# Editing an antibody Fv against a winged helix-turn-helix protein

The target is a winged helix-turn-helix domain-containing protein: MKKTHKNRLVDYLSKHGSITSLEAIRDLGNTRLSATIHTLRHHDKYIIYSDMVEVENRFGGTTKVARYFADKNPISGELRKTIF

The starting Fv, with heavy (HC) and light (LC) chains each numbered sequentially: VH: QVQLQESGPGLVKPSETLSLTCTVSGGSVSSGREIWGWIRQPPGKGLEWIGSIFGRENTKYNPSLKSRVTISVDTSKNQFSLKMNSMTAADTAVYYCARLRHTDSPDGSPRVLPYIDYWGQGTLVTVSS VL: QSALTQPPSVSGAPGQRVAISCTGSSANIGASNGVHWYQQLPRTAPKLLIYGNSKRPSGVPDRFSGSQSGTSASLVITGLQPEDEADYFCQSVDRSLSRLVFGTGTKVTVL

Folding the sequences together gives this model.
Amino acid sequence: MKKTHKNRLVDYLSKHGSITSLEAIRDLGNTRLSATIHTLRHHDKYIIYSDMVEVENRFGGTTKVARYFADKNPISGELRKTIF
Amino acid sequence: QVQLQESGPGLVKPSETLSLTCTVSGGSVSSGREIWGWIRQPPGKGLEWIGSIFGRENTKYNPSLKSRVTISVDTSKNQFSLKMNSMTAADTAVYYCARLRHTDSPDGSPRVLPYIDYWGQGTLVTVSS
Amino acid sequence: QSALTQPPSVSGAPGQRVAISCTGSSANIGASNGVHWYQQLPRTAPKLLIYGNSKRPSGVPDRFSGSQSGTSASLVITGLQPEDEADYFCQSVDRSLSRLVFGTGTKVTVL
């Protein structure tokens, strides 16, 4: 199960470059995105940064959510890793 | 393009804490893809990496200094900073802030190599009673 | 601390070729961790000269070139100019020490 979530997230980031928790639930069935990101950062050494982005809410305003971005080869999609 | 400027005291007493700030112009400390670092050079001597921060949260410190060093980012002021506790005469040096970038590994592996693409002008910090 | 070893000085006349060696170990240069070079003119901050073994940033003349083989790297200056008189430092990453490591530095003197 955890191996499947990790592999799904790596594949998604390779293809799309970034992800939010909503997208992780909808597209990957992952309700614990931050935990999976922690594993990718610290165990696999992938370079993943985050930023707060605004998304439209159903009340006509915006809500700030975290978006995670992977550093990747733009041609192959291979995710880059830190040398440390 | 990117310019880095150190500010802080030039004189620190033994056992006290050094606090330096680096102001970034022509770039953003909050961009998340860059590494911000501190390097020092004792007068007439070589260079020593103190530590780095990737984005706002991923710190790496020289293991020989780790117990007394903190690097942090202030995105509202577009600055990053160095605090170094328990200063001694051996810490007298020119302190440089720096921007590090990544380049692809020559062997084709996904591991990227950090290098310093911009240096600040440097600030001399003397530790003297 | 452990450093990459460089000759303390090299010299040459204007127009000549000089080479600066940078010797490391299997934990740094020999692990394909890349070698970068910095030029430090007198009383100034270092500046990037070569990165990723051999790449030149914009604005660095092509008379500067870098290479890496085994546990060593080399910076070559052809057509030596008076303004090249400076200290030169190599830099890599050492995995066993978990840090950036710099060379001991080389003073280039233009005769």
């Amino acid at each position: 199960m955890k191996k499947t979530h990790k592999n799904r997230l790596v594949d998604y980031l390779s293809k799309h470059g970034s992800i939010t928790s909503l997208e992780a639930i909808r597209d990957l069935g992952n309700t614990r995105l931050s935990a999976t990101i922690h594993t990718l950062r610290h165990h696999d050494k992938y370079i993943i940064y985050s930023d707060m982005v605004e998304v439209e809410n159903r009340f006509g305003g915006t809500t700030k959510v975290a978006r995670y971005f992977a550093d990747k080869n733009p041609i192959s999609g291979e995710l880059r890793k830190t040398i440390f | 393009q990117v310019q880095l400027q150190e500010s802080g005291p030039g004189l620190v007493k033994p056992s006290e804490t050094l606090s330096l700030t680096c102001t970034v112009s022509g770039g953003s400390v909050s961009s998340g893809r860059e590494i911000w670092g501190w390097i020092r050079q004792p007068p007439g001597k070589g260079l020593e990496w103190i530590g780095s921060i990737f984005g706002r949260e991923n710190t790496k410190y020289n293991p020989s200094l780790k117990s007394r060093v903190t690097i942090s980012v202030d995105t509202s002021k577009n600055q990053f900073s160095l605090k170094m506790n328990s200063m001694t005469a051996a810490d007298t040096a020119v302190y440089y802030c720096a921007r590090l970038r990544h380049t692809d590994s020559p062997d084709g592996s996904p591991r990227v190599l950090p290098y310093i693409d911009y240096w600040g002008q440097g600030t001399l910090v003397t530790v003297s009673s | 601390q452990s450093a990459l070893t460089q000759p303390p000085s090299v010299s040459g006349a204007p127009g000549q070729r000089v080479a600066i060696s940078c010797t490391g170990s299997s934990a740094n240069i020999g692990a394909s961790n890349g070698v970068h070079w910095y030029q430090q003119l007198p009383r100034t901050a270092p500046k990037l000269l070569i990165y990723g073994n051999s790449k030149r940033p914009s604005g660095v003349p092509d008379r500067f070139s870098g290479s890496q083989s085994g546990t060593s790297a080399s910076l070559v200056i052809t057509g030596l100019q008076p303004e090249d008189e400076a200290d030169y430092f190599c830099q890599s990453v050492d995995r066993s020490l978990s840090r950036l490591v710099f060379g001991t530095g080389t003073k280039v003197t233009v005769l």

Every structure and binding effect described here is predicted by computation, not measured.

1. The first trial makes two edits to the starting design, N to R at LC position 33 and S to G at LC position 98. LC N33, in CDR-L1, rests against target I83, while LC S98, in CDR-L3, grazes target F84. Predicted affinity decreases sharply, and the starting design remains the parent, the design on which further edits are made. The variant has no reliable modelled pose. Arginine may crowd target I83, or glycine may loosen its loop, but the effects cannot be separated.

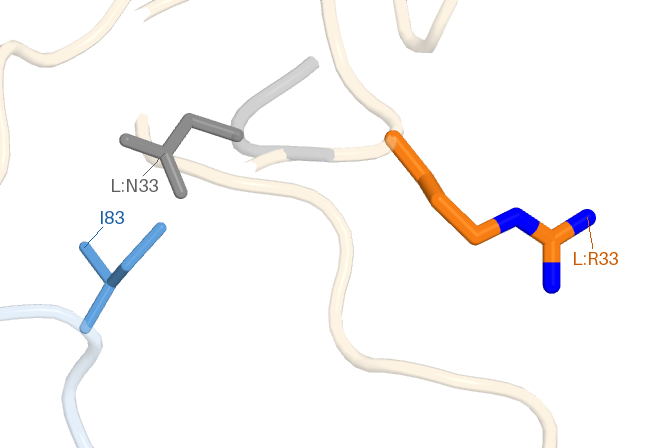
N to R at LC position 33 beside target I83, overlaid on the parent's pose, with the old side chain gray, the new one orange and the target blue. In every panel, a dashed line is a polar contact in that particular model; some don't hold up in repeat predictions, and the text doesn't count them.

2. The edit is R to I at HC position 33, in CDR-H1, where arginine lies against target Y49 and hydrogen-bonds to it. Predicted affinity is essentially unchanged, and the parent stays. Isoleucine gives up the hydrogen bond but still meets the tyrosine, which suggests that nonpolar contact is enough here.

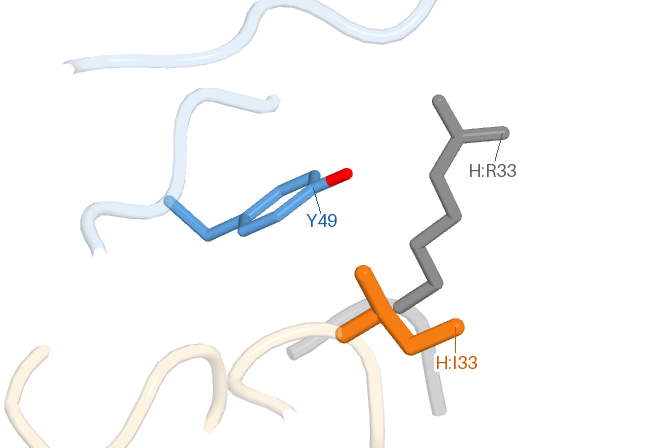
R to I at HC position 33, with target Y49.

3. In CDR-L3, S to N at LC position 98 replaces a serine that only brushes target F84. The variant comes out level in the prediction and is not kept. Asparagine makes the same marginal contact, so the choice between these small polar residues seems to matter little.

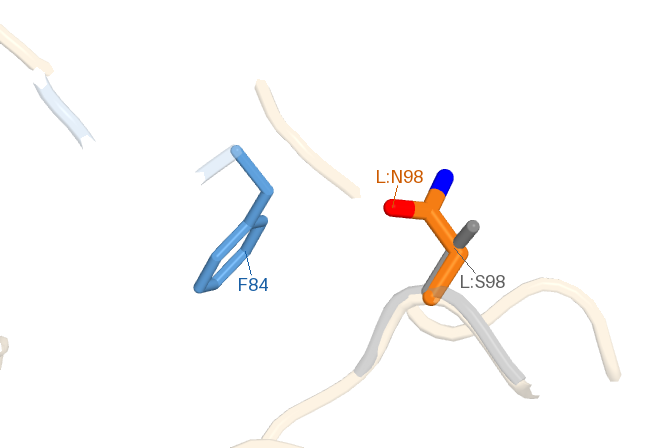
S to N at LC position 98 near target F84, with the parent overlaid on the new pose.

4. This trial makes V to D at HC position 112, in CDR-H3. The valine side chain leans on target R80, and its backbone hydrogen-bonds to that of target K81. The modelled interface deteriorates, and valine stays. No trustworthy pose emerges. Although aspartate might seem a natural partner for arginine, the likely cost is stripping water from a charged group at a site suited to a nonpolar one.

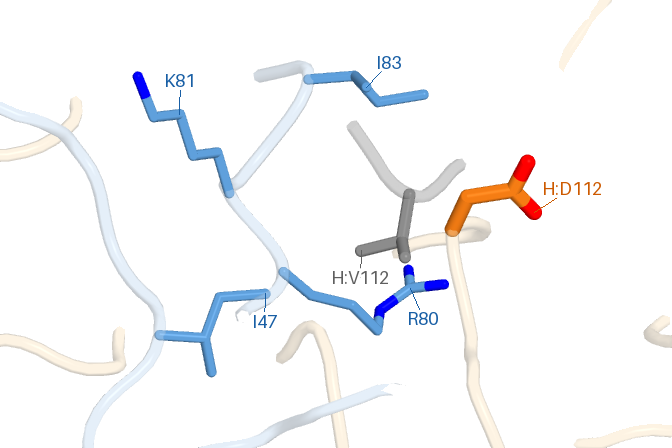
V to D at HC position 112, among target I47, R80, K81 and I83.

5. The edit R to N at LC position 99 changes a CDR-L3 residue that scarcely reaches target F84. Predicted affinity holds steady, and the parent is retained. Asparagine is equally peripheral, and a new contact between HC P114 and target F84 brings no evident benefit. The positive charge appears dispensable.

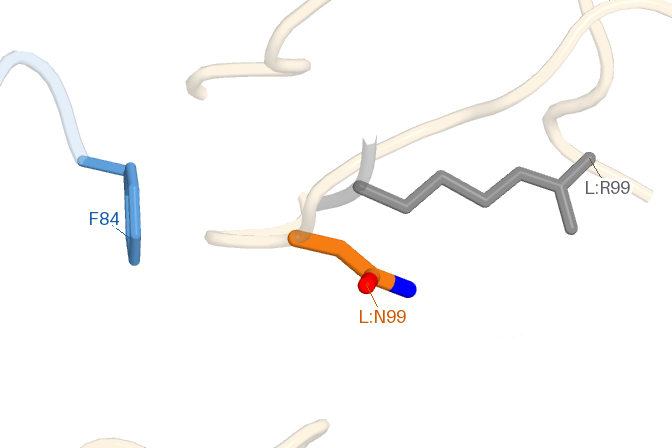
R to N at LC position 99, near target F84.

6. In CDR-H3, P to I at HC position 114 replaces a proline that sits against target I83. Predicted affinity increases, and the variant becomes the parent. Isoleucine keeps that contact, while nearby HC V112 now reaches target I47. A branched hydrocarbon suits this nonpolar patch, and removing the proline ring may also let the loop settle more closely.

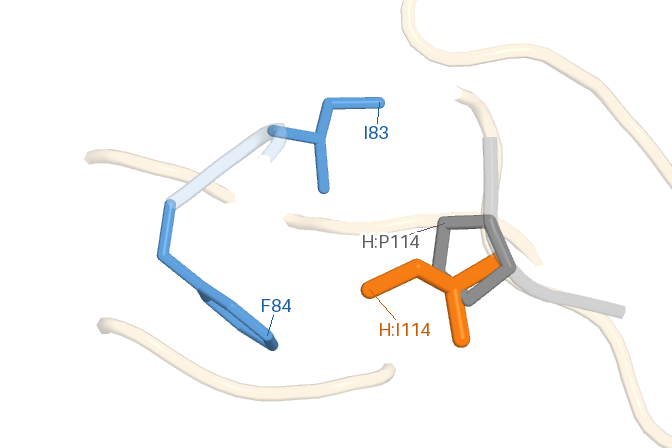
P to I at HC position 114, with target I83 and F84.

7. The edit is R to E at HC position 33, whose arginine contacts target Y49 and shares a hydrogen bond with it. The variant comes out far behind in the prediction and is dropped. It cannot be placed on the target with confidence. Since isoleucine is tolerated here, the probable trouble is the arrival of a carboxylate beside the aromatic ring, more than the loss of arginine.

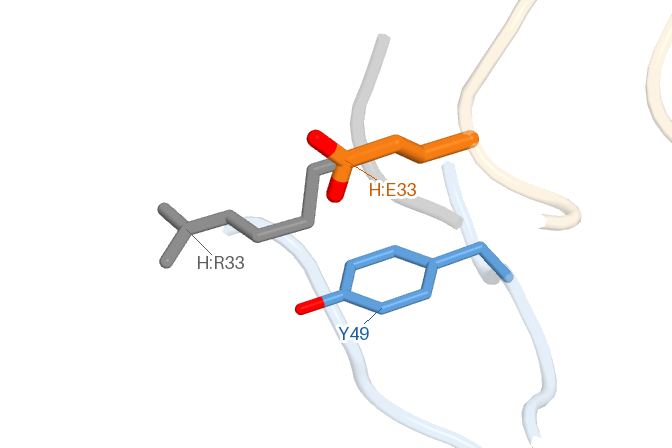
R to E at HC position 33, beside target Y49.

8. This trial pairs F to W at HC position 54 with R to Y at LC position 99. In the parent, HC F54 of CDR-H2 lies against target I47 and Y49, and LC R99 skims target F84. The modelled interface deteriorates badly, and neither edit is kept. There is no dependable pose to inspect. Either new ring could be hard to accommodate, but the trial does not show which.

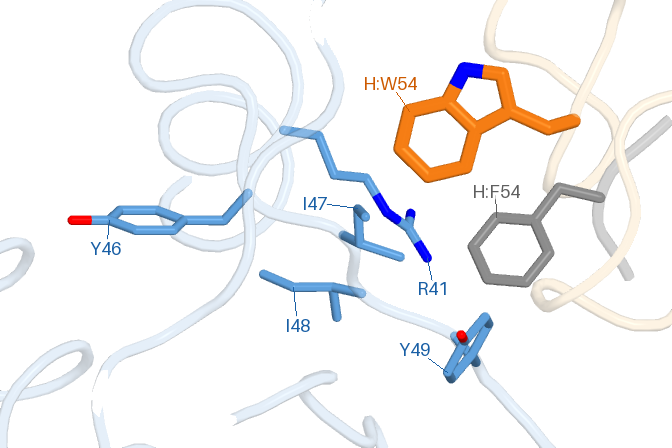
F to W at HC position 54, with target R41, Y46, I47, I48 and Y49.

9. The edit D to L at HC position 104 replaces a CDR-H3 aspartate that forms a salt bridge with target R80. Predicted affinity decreases greatly, so the parent stands. The variant's pose is uncertain. Leucine offers arginine neither a charge nor a side-chain hydrogen bond, which suggests that this position needs a polar group.

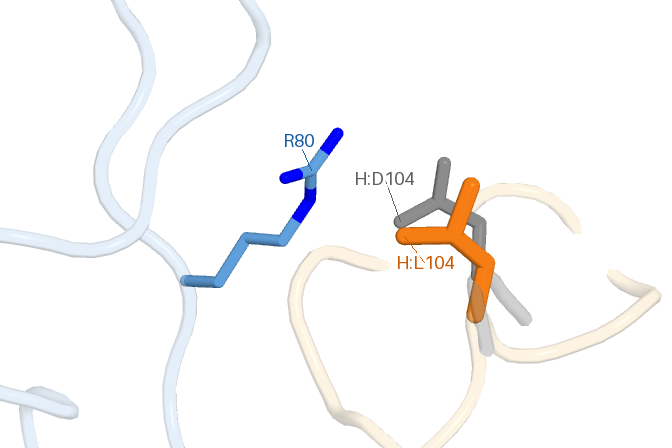
D to L at HC position 104, beside target R80.

10. In CDR-H3, the edit is P to R at HC position 110. The proline rests on target E78 and makes a main-chain hydrogen bond with target K81. The variant comes out behind in the prediction and is set aside. Arginine preserves that bond and adds a salt bridge to target E78 and a hydrogen bond to target Y46. However, it also lies against the positively charged target K81, and HC I114 loses its contact with target I83. Repulsion and the loss of proline's rigidity may outweigh the new bonds.

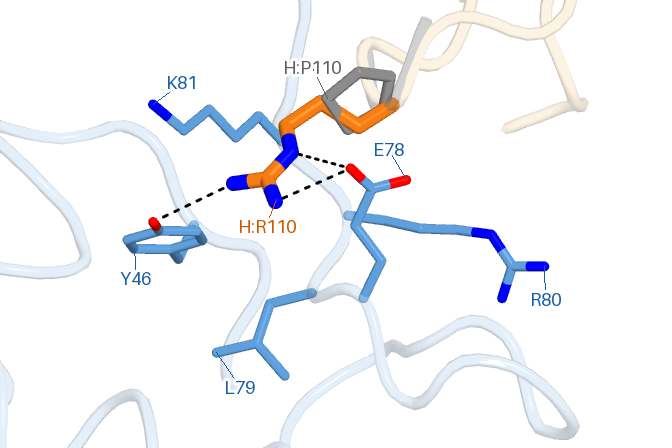
P to R at HC position 110, among target Y46, E78, L79, R80 and K81.

11. The edit R to W at HC position 111 changes a CDR-H3 arginine that only grazes target K81, T82 and I83. Predicted affinity increases greatly, and this design becomes the parent. Tryptophan presses against those residues and target K45 as well. HC I35, S52 and F54 gain contact with target F84, while LC N33 leaves target I83 and LC V93 leaves target F84. The broad indole probably covers a surface that arginine leaves exposed, including the hydrocarbon stems of the lysines.

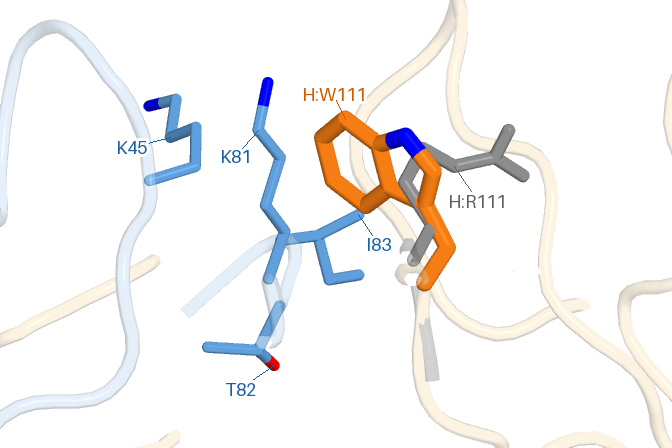
R to W at HC position 111, with target K45, K81, T82 and I83.

12. This trial makes P to Y at HC position 110, where proline still meets target E78 and pairs with the backbone of target K81. The modelled interface deteriorates markedly, and proline stays. Tyrosine keeps both interactions and also leans on target K81, though HC F54 loses target F84. These contacts hardly explain so large a loss. As with arginine, the missing factor may be proline's restraint on the loop.

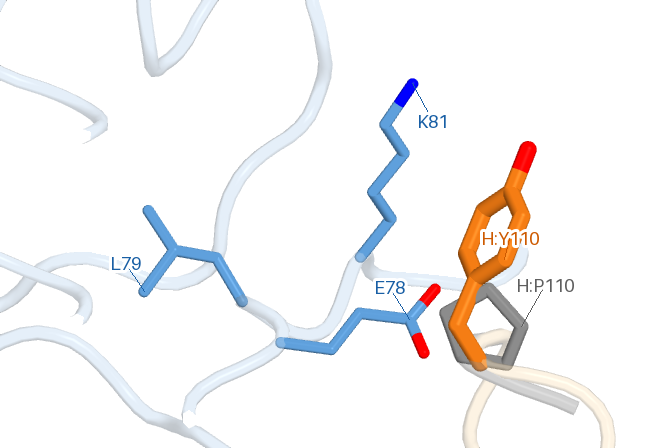
P to Y at HC position 110, with target E78, L79 and K81.

13. Two CDR-H3 edits come together, H to V at HC position 102 and P to H at HC position 110. HC H102 touches target I47 and T82 and hydrogen-bonds to the latter, while HC P110 engages target E78 and the K81 backbone. The pair comes out far behind in the prediction and is discarded. Valine merely brushes target D71, whereas the new histidine keeps proline's contacts and hydrogen-bonds to target E78. Elsewhere, HC R33 shifts from target Y49 to F69, HC R56 forms a salt bridge with target D51, and HC I35 and S52 leave target F84. Either edit could drive this rearrangement.

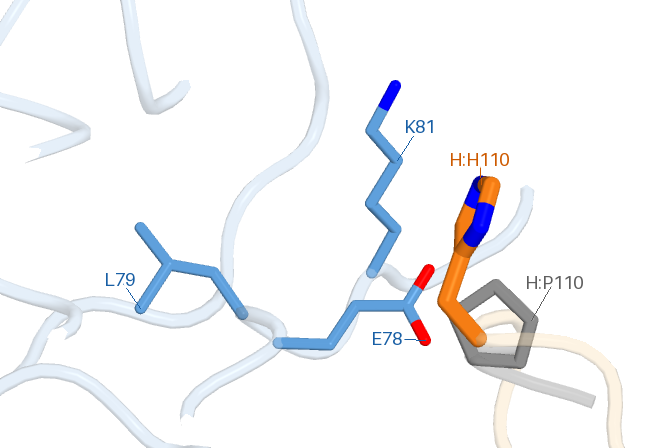
P to H at HC position 110, with target E78, L79 and K81.

14. The edits are F to L at HC position 54 and W to Y at HC position 111. The phenylalanine contacts target I47 and F84, and the tryptophan spans target K45, K81, T82 and I83. Predicted affinity decreases, leaving the parent in place. Leucine only skims target I47 and I48, and tyrosine misses target K45. HC I35, S52 and L100 lose target F84, although HC K60 and LC V93 gain contacts there. Smaller side chains probably fill the site less well, but neither edit is tested alone.

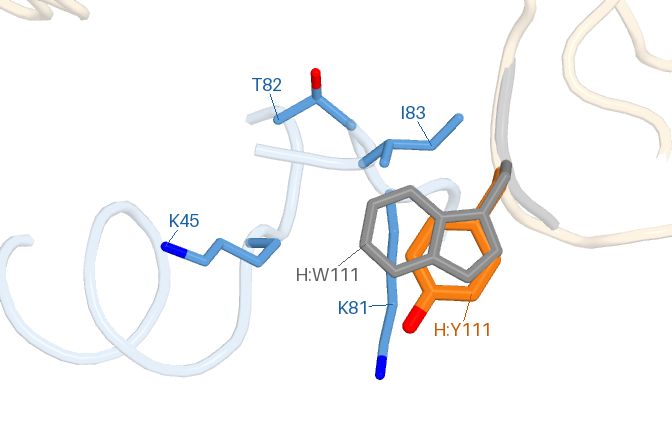
W to Y at HC position 111, with target K45, K81, T82 and I83.

15. This trial combines H to E at HC position 102 with D to N at HC position 104. The histidine touches target I47 and hydrogen-bonds to target T82, and the aspartate lies against target R80 in a salt bridge. The modelled interface improves, and both edits pass into the new parent. Glutamate keeps the bond to target T82, while asparagine hydrogen-bonds to target R80 and rests on P74. Backbone hydrogen bonds now link HC S105 and S109 to target N73, and HC G108 to target S76, although HC F54 loses target I47 and LC V93 loses target I83. A closer fit of CDR-H3 plausibly explains the gain, which belongs to the pair.

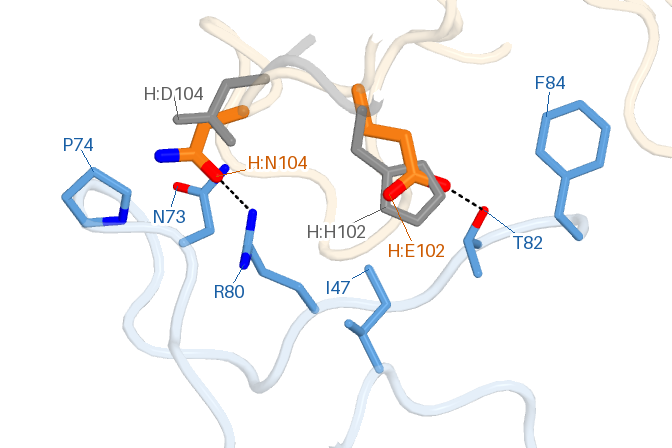
H to E at HC position 102 and D to N at HC position 104, with target I47, N73, P74, R80, T82 and F84.

16. The edits are K to I at HC position 60 and S to T at HC position 105. The CDR-H2 lysine lies against target F84, near the like charge of target K45, and the CDR-H3 serine makes a backbone hydrogen bond with target N73. Predicted affinity decreases steeply, and neither edit is kept. Isoleucine still meets target F84, but threonine loses the hydrogen bond and only grazes target N73 and I75. HC N104 also leaves target P74. Threonine's extra methyl may disturb the loop, though the loss of lysine could contribute too.

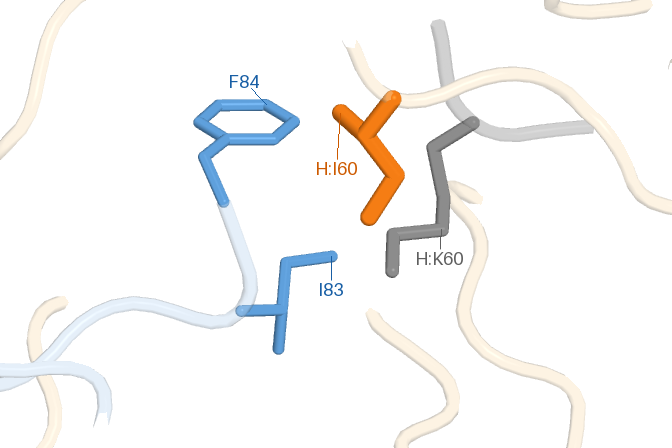
K to I at HC position 60, with target I83 and F84.

17. This trial joins G to A at HC position 108 with R to T at LC position 95. The CDR-H3 glycine bonds through its backbone to target S76, and the CDR-L3 arginine rests on target I83. In the prediction the variant comes out far behind, so the parent remains. No pose is reliable enough to show why. The loop may need a turn that glycine makes easily, or threonine may be too short to reach target I83.

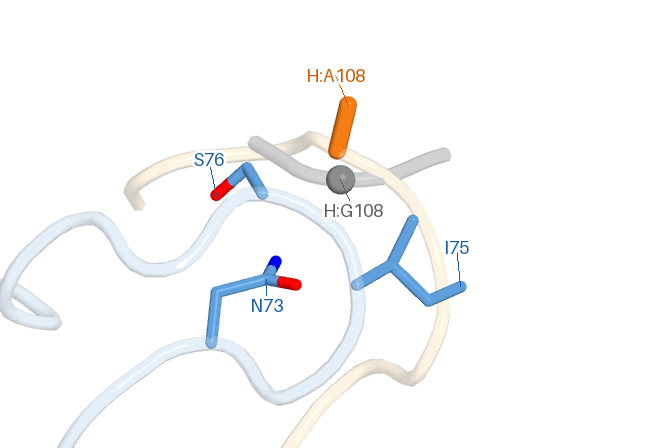
G to A at HC position 108, near target N73, I75 and S76.

18. The edit is V to S at HC position 112, where valine nestles among target I47, R80 and T82 and pairs with the backbone of target K81. The modelled interface deteriorates severely, and valine is retained. Serine keeps the backbone pairing and adds hydrogen bonds to target R80 and the K81 backbone, while HC F54 and E102 reach target I47. These gains apparently cannot replace valine's nonpolar bulk, in keeping with the result for aspartate.

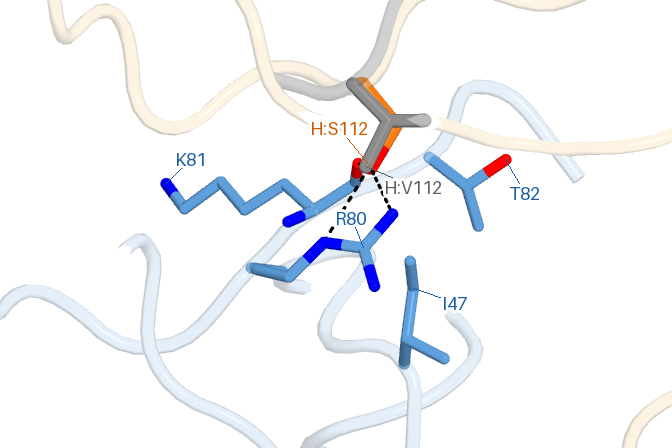
V to S at HC position 112, among target I47, R80, K81 and T82.

The best design is that of trial 15, which comes out far ahead of the start in the prediction and has a confidently modelled interface. Its edits all lie in CDR-H3: H to E at HC position 102, D to N at 104, R to W at 111 and P to I at 114.

Its sequence is: VH: QVQLQESGPGLVKPSETLSLTCTVSGGSVSSGREIWGWIRQPPGKGLEWIGSIFGRENTKYNPSLKSRVTISVDTSKNQFSLKMNSMTAADTAVYYCARLRETNSPDGSPWVLIYIDYWGQGTLVTVSS VL: QSALTQPPSVSGAPGQRVAISCTGSSANIGASNGVHWYQQLPRTAPKLLIYGNSKRPSGVPDRFSGSQSGTSASLVITGLQPEDEADYFCQSVDRSLSRLVFGTGTKVTVL

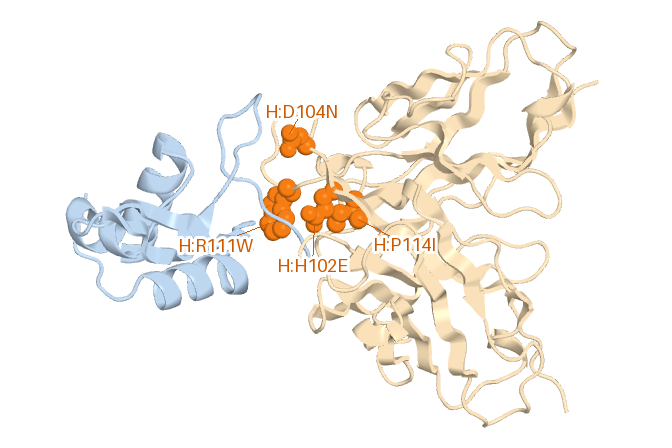
The whole final complex, with the target pale blue, the binder pale orange and the side chains that differ from the start as orange spheres.

The predictions favor a binder whose CDR-H3 follows the target loop from N73 to F84, with HC P110 and V112 pairing with the backbone of target K81. They favor proline at HC 110, a broad tryptophan ring at HC 111, and branched nonpolar residues at HC 112 and 114. Target I83 and F84 are further enclosed by HC I35, S52, K60 and L100 and by LC R95. The earlier part of CDR-H3 does best with polar groups: HC E102 and N104, favored as a pair, bond to target T82 and R80, while HC S105, G108 and S109 make backbone hydrogen bonds along target N73 and S76.

The predictions disfavor aspartate or serine at HC 112, leucine at HC 104, glutamate at HC 33, and larger replacements for HC P110, even those that add contacts. Edits at HC 54, 60, 105 and 108 and at LC 33 and 95 are tested only in losing pairs, so the case against each is less certain. Isoleucine at HC 33 and asparagine at LC 98 or 99 are tolerated, with no predicted gain.